User: The target is a bacterial dehydratase: MFFDDLELGREWESLGRTITQSDIVNFAGVSGDFNPIHMDHEFAATTPFRQPIAHGLLVLSISSGLGLFAPPVRTIAFIQFKEWFFKEPVNIGDTIKVRCKILEIESNSRGRRGTVTWHRQVINQHGKVVQEGVTVTLVEGRGAKK
The starting design is an 88-residue minibinder: GKYNRARARQKITFKGKPATIRAYARLDENGDINPKALAVVVISESSESITDDNITPKVKDGKVVVTITKDGKTKTVTLTLKPVRERQ

Predicted structure:
């Protein structure tokens, strides 16, 4: 979809994805975040979480991938997080999905590109919002010429 | 159109938790809210899922009246959306 195809207030929901220990290990390797709350089962057992939790940024990163097809938008760039809240821990074995809603669309001059403001909710298998916020993306327009 | 969009952001309490209502609308040629181009979200401090099934917006007397219903609790808030200047 181009930004021209988007309508204010339209909402989509992604497929689900189960978070695995492999996801956590790989993200630790990419991010360099080896905090024992993510990596050390013995340490995590002593915390209120009782087990390792996923990195907040891992869950955010997975949610961006889930959003690729809900809806399949021609995103040029990620511009801004206006507000983003980390509300609940995500455990190994939890399944998440993303609900996205269009709040605002602003085209630039000539309609080649537009900024889209989204409400995004990351929701677990129990219906809890684990992360939520408002994002802004730059989206390709149809334009007059290519 | 120099003013073809309007927004509101208002803090509320719902079910004993702080939350923010955000409303966005397109304006028609007369500067009136287009009810077909209106988006409202509620972002609670809780992990509670508040979605379109829980939010009923209505344009009334040039304002947006928002009714939020979840788990048998209802709150109604009237929002005055402020026009946003278009970039030139």
How does it sit?

Reply: All structures and outcomes here are computed, and none comes from an experiment. The binder's first two strands set Arg5, Arg7, Arg9 and Arg22 against the target's acidic Glu83, Glu104 and Glu106. Its third strand lies across target Lys101, Leu103, His119 and Phe85, and the following loop reaches target Lys87, Glu88 and Val129.

User: What happens with binder Ala37 to Tyr and Val40 to Glu?

Reply: Predicted binding is far weaker. Ala37 only grazed target Leu8, while Val40 made a backbone hydrogen bond to target Lys101. The variant has no reliable pose, so neither replacement can be singled out.

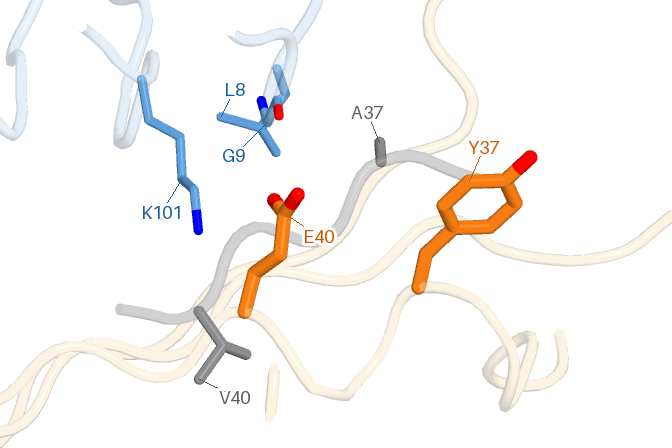
Val40 to Glu and Ala37 to Tyr near target Leu8, Gly9 and Lys101, with old side chains gray, new ones orange and target residues blue. The close-ups each come from a single predicted structure, whose polar contacts are dashed; a bond that most other predictions lack is treated as absent in the text.

User: And Ala25 to Glu with Glu86 to Leu?

Reply: Predicted binding is about the same. Position 25, in the second strand, brushes target Leu8 either way. Leu86 removes a negative charge near target Glu106 but finds no lasting contact. The start remains the running best.

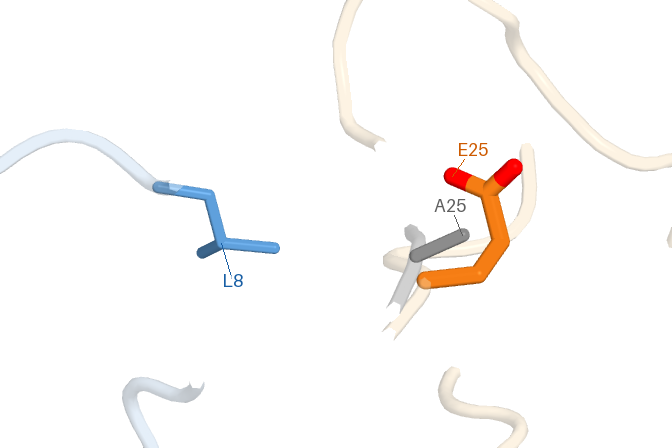
Ala25 to Glu beside target Leu8.

User: What about Asp32 to Asn and Val41 to Ser?

Reply: This pair gives stronger predicted binding and becomes the running best. Loop position 32 has no stable target contact in either form. Val41 rested on target Lys101, Leu103 and His119, and Ser41 keeps the latter two. Binder Ala39 now packs on target Leu8, and Ile43 on target Gly133. A smaller side chain may let the strand settle, though neither replacement is tested alone.

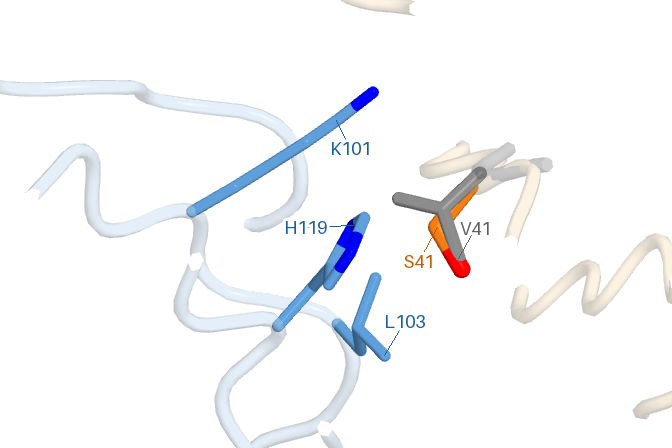
Val41 to Ser among target Lys101, Leu103 and His119.

User: Ile43 to Lys?

Reply: Predicted binding becomes much weaker. Ile43, in the third strand, nestles against target Phe85, His119, Glu132 and Gly133. Lysine keeps only Phe85 and Glu132, and binder Ile50 loses its backbone hydrogen bond to target Gln121. Despite the nearby glutamate, this spot seems to prefer a branched, nonpolar side chain.

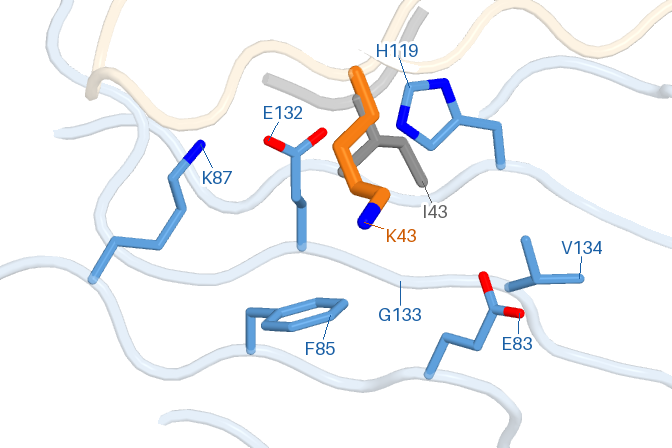
Ile43 to Lys near target Phe85, His119, Glu132 and Gly133.

User: Tyr24 to His with Ile43 to His?

Reply: The prediction is for far weaker binding. Tyr24, in the second strand, covered target Leu103 and Glu104, whereas histidine reaches only Leu103. His43 loses target His119 and Gly133, as lysine did. A polar ring may suit that spot poorly, but both replacements could contribute.

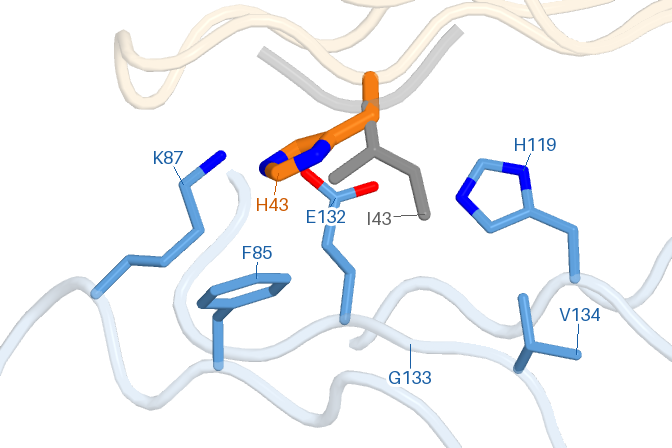
Ile43 to His near target Phe85, His119 and Glu132.

User: How do Ser46 to Pro and Thr51 to Lys fare?

Reply: They leave predicted binding weaker. Pro46 loses serine's backbone hydrogen bond to target Lys87. Thr51 lay against target Arg99; lysine bonds to the backbone of target Gly127 but brings positive charge near that arginine. The loop's contacts rearrange, with Ser47 releasing target Glu88 and Val129. Proline's rigidity or charge repulsion could be responsible.

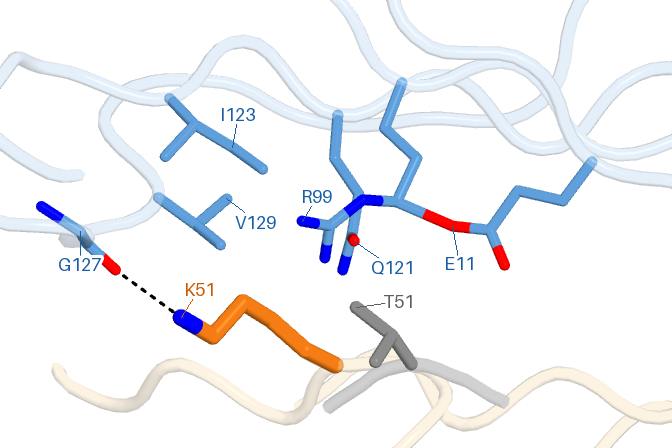
Thr51 to Lys near target Arg99 and Gly127.

User: Leu38 to Asn?

Reply: Binding is predicted to be much weaker. Leu38, in the third strand, only skimmed target Leu8 and Gly9. Asparagine hydrogen-bonds to target Glu7 and the pose shifts, taking binder Ala39 off target Leu8 and Leu103. The new bond may favor a poorer overall placement.

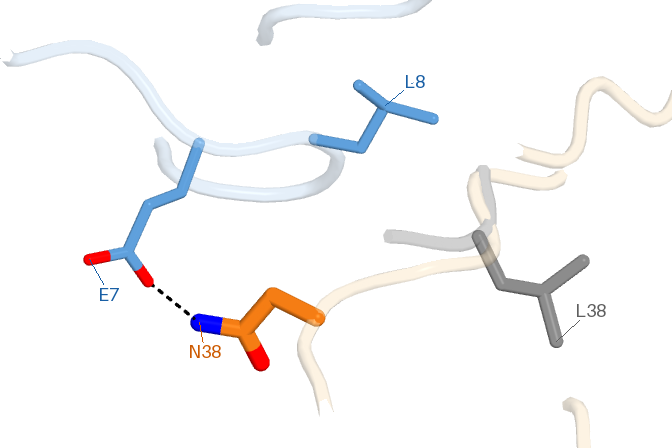
Leu38 to Asn near target Glu7 and Leu8, with the old binder laid onto the new pose.

User: Asp52 to Glu?

Reply: Predicted binding hardly changes. Asp52, in the loop, formed a salt bridge with target Lys101 while sitting near the like-charged target Glu11. Glutamate loses the bridge and gains packing and a backbone hydrogen bond with Glu11, though the charges still oppose their approach. These changes may offset each other, and Asp52 stays.

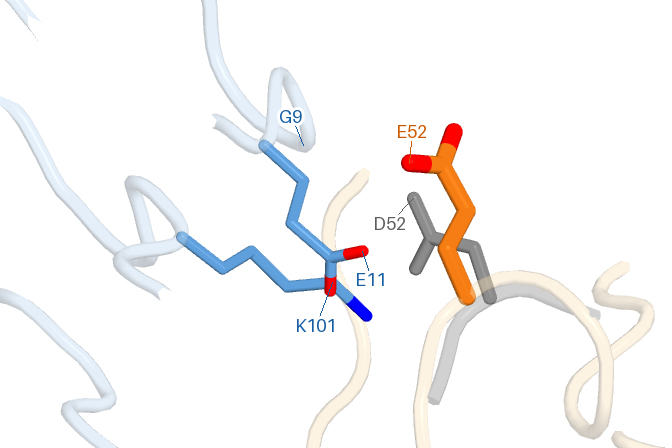
Asp52 to Glu near target Glu11 and Lys101.

User: Arg5 to Met with Ile43 to Lys?

Reply: Here predicted binding is far weaker. Methionine packs on target Leu8 and Glu104 but cannot make arginine's salt bridges to Glu104 and Glu106. Lys43 again loses target His119 and Gly133. Since Lys43 alone causes a large predicted loss, the effect of Met5 is unclear.

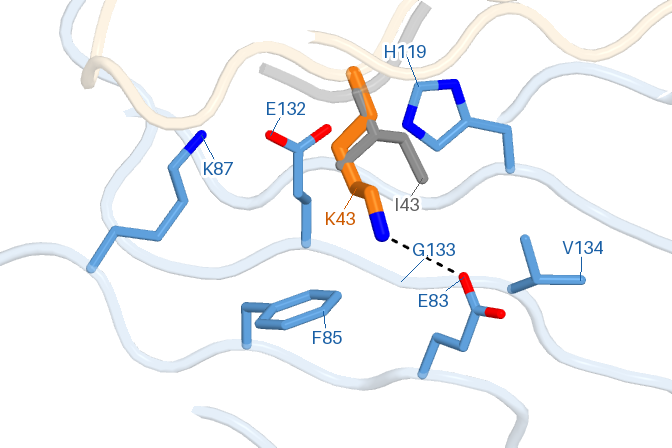
Ile43 to Lys near target Phe85, His119 and Glu132.

User: Lys60 to Glu?

Reply: Predicted binding is stronger, making this the running best. Position 60, in the fourth strand, has no lasting target contact before or after. Elsewhere, binder Arg26 gains a salt bridge to target Glu104 as Arg7 loses one, and binder Glu45 packs on target Phe85. The contacts do not clearly explain the gain.

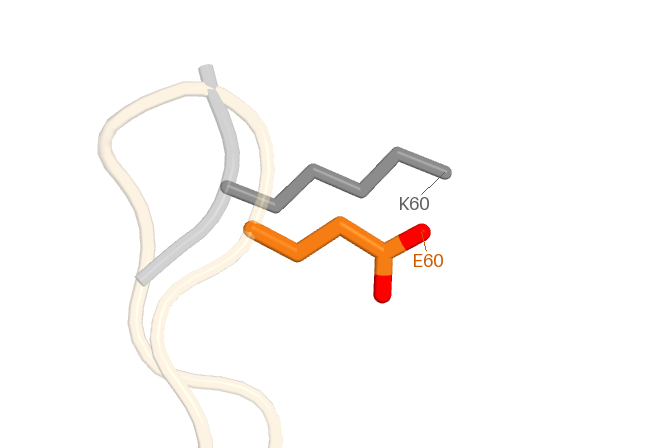
Lys60 to Glu, with no target residue close enough to draw.

User: Arg22 to Leu and Asp52 to Ser?

Reply: Together they give stronger predicted binding and a new running best. Leu22 gives up arginine's salt bridge to target Glu83 and only grazes target Leu103 and Val134. Ser52 trades aspartate's salt bridge for hydrogen bonds to both target Glu11 and Lys101, and binder Ser41 now bonds to target His119. A neutral hydroxyl plausibly suits a place between opposite charges, but the credit belongs to the pair.

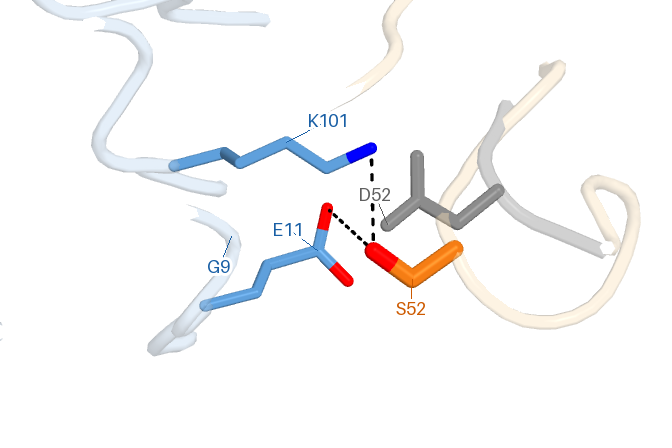
Asp52 to Ser near target Glu11 and Lys101.

User: Ala39 to Ile with Ile50 to Asn?

Reply: The variant's predicted binding is much weaker. Ile39 adds target Gly9 and Lys101 to alanine's contacts with Leu8 and Leu103. Asn50 loses the backbone hydrogen bond to target Gln121, and binder Ser52 releases target Lys101. Crowding at 39 or lost nonpolar character at 50 might outweigh the extra packing.

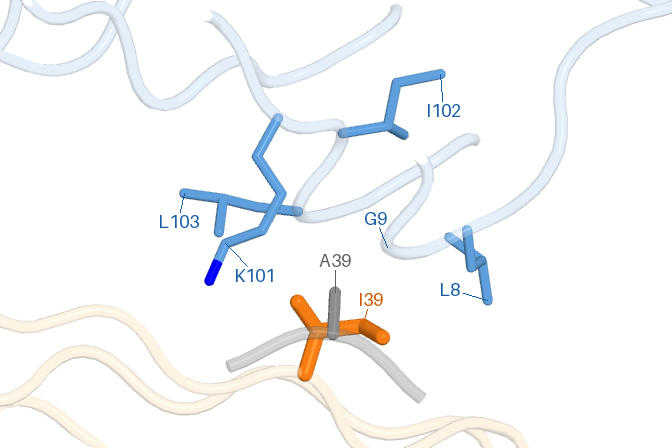
Ala39 to Ile among target Leu8, Gly9, Lys101 and Leu103.

User: Leu38 to Glu?

Reply: Predicted binding holds roughly level, and Leu38 stays. Like leucine, glutamate merely brushes target Leu8 and Gly9. The earlier result with asparagine therefore probably reflects the shifted pose, rather than a need for a nonpolar residue.

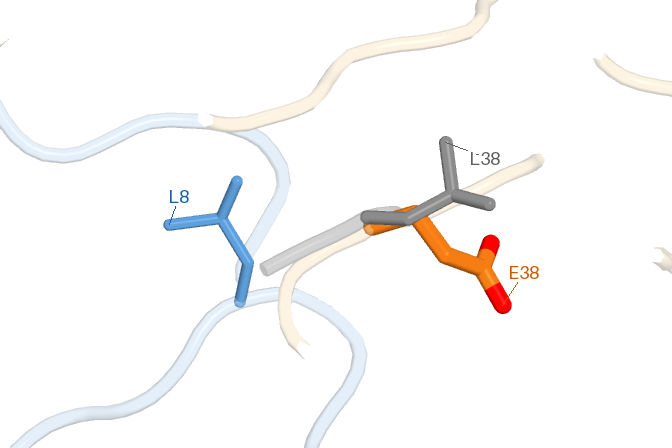
Leu38 to Glu beside target Leu8.

User: Val42 to Phe and Glu86 to Phe?

Reply: Weaker binding is predicted. Position 42, in the third strand, skims target His119, Gln121 and Glu132 either way, so the ring adds no real packing. Phe86 loses a faint contact with target Glu106. These small changes leave the decline unexplained.

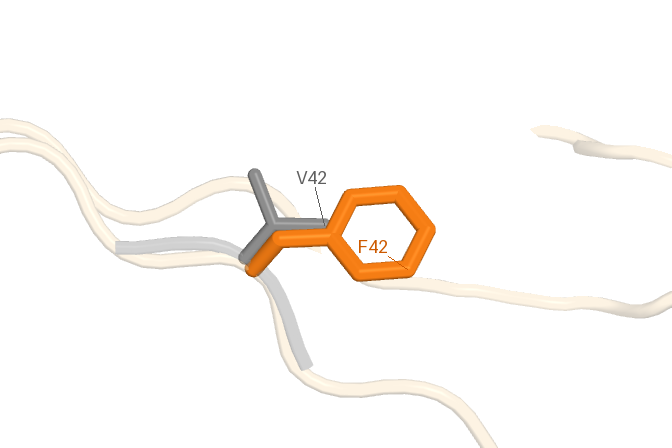
Val42 to Phe, with no target residue close enough to draw.

User: Ala39 to Met with Ile50 to Met?

Reply: Predicted binding comes out far weaker. Met39 keeps target Leu8 and Leu103 and adds Gly9, while Met50 preserves the backbone bond to target Gln121. Both variants that enlarge position 39 fare badly, which suggests limited room, but both also remove Ile50.

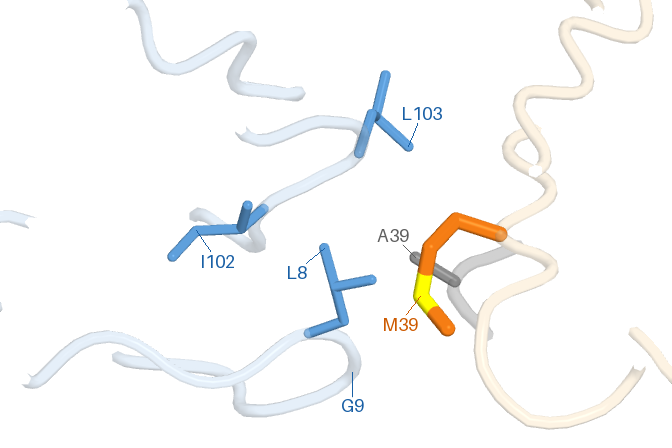
Ala39 to Met near target Leu8, Gly9 and Leu103.

User: Arg7 to Tyr and Tyr24 to Ala?

Reply: These make predicted binding weaker. Tyr7 swaps arginine's salt bridge to target Glu104 for a hydrogen bond and packing. Ala24 only brushes target Leu8 and Leu103, where tyrosine covered Leu103 and Glu104. Losing either the ring or the charge could matter.

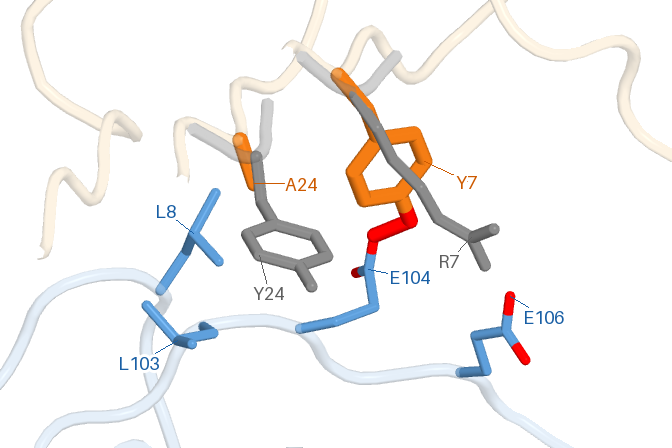
Tyr24 to Ala and Arg7 to Tyr near target Leu103, Glu104 and Glu106.

User: Leu38 to Phe with Ile55 to Val?

Reply: There is little change in predicted binding, so neither is kept. Phe38 grazes target Leu8 and Gly9 just as leucine does, and Val55, in the fourth strand, loses a faint touch on target Lys101. Both positions appear peripheral.

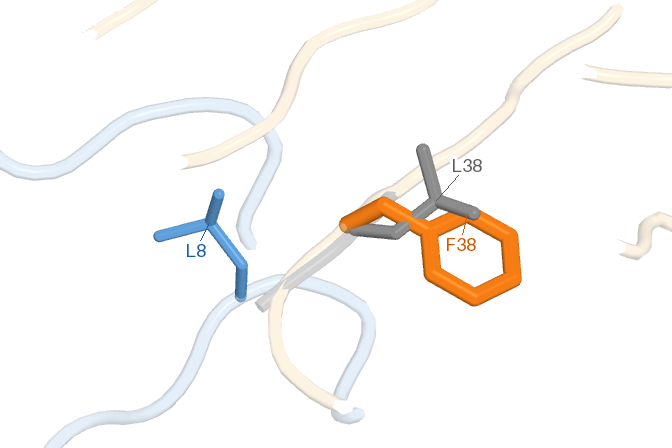
Leu38 to Phe beside target Leu8.

User: Which design is best overall?

Reply: The one carrying Arg22 to Leu, Asp32 to Asn, Val41 to Ser, Asp52 to Ser and Lys60 to Glu. Its predicted binding is far stronger than the start's, and its interface is modelled with confidence.
Its sequence is: GKYNRARARQKITFKGKPATILAYARLDENGNINPKALAVSVISESSESITSDNITPKVEDGKVVVTITKDGKTKTVTLTLKPVRERQ

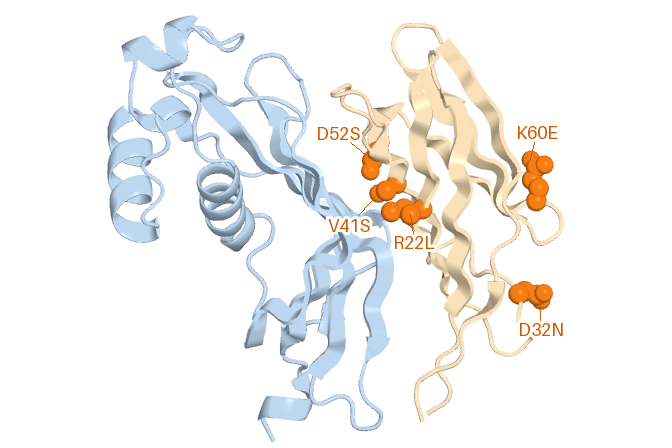
The final complex, with the target pale blue, the binder pale orange and side chains that differ from the start as orange spheres.

User: What does this target want from a binder?

Reply: The predictions most clearly favor branched, nonpolar Ile43 against target Phe85, His119 and Glu132. With less certainty, they favor small Ala39 over target Leu8 and Leu103, aromatic Tyr24 over Leu103 and Glu104, and small hydroxyl side chains at 41, by target His119, and 52, between target Glu11 and Lys101.

The best model also pairs binder Arg5, Arg7 and Arg9 with the target's glutamates. Backbone hydrogen bonds link binder Val40 to target Lys101, Ser44 and Ser46 to Lys87, Ser47 to Val129, and Ile50 to Gln121.

The predictions argue against lysine at binder position 43 and asparagine at 38. From paired replacements, they also caution against histidine at 43, bulk at 39, replacing Ile50, proline at 46, positive charge beside target Arg99, and Tyr37 combined with Glu40.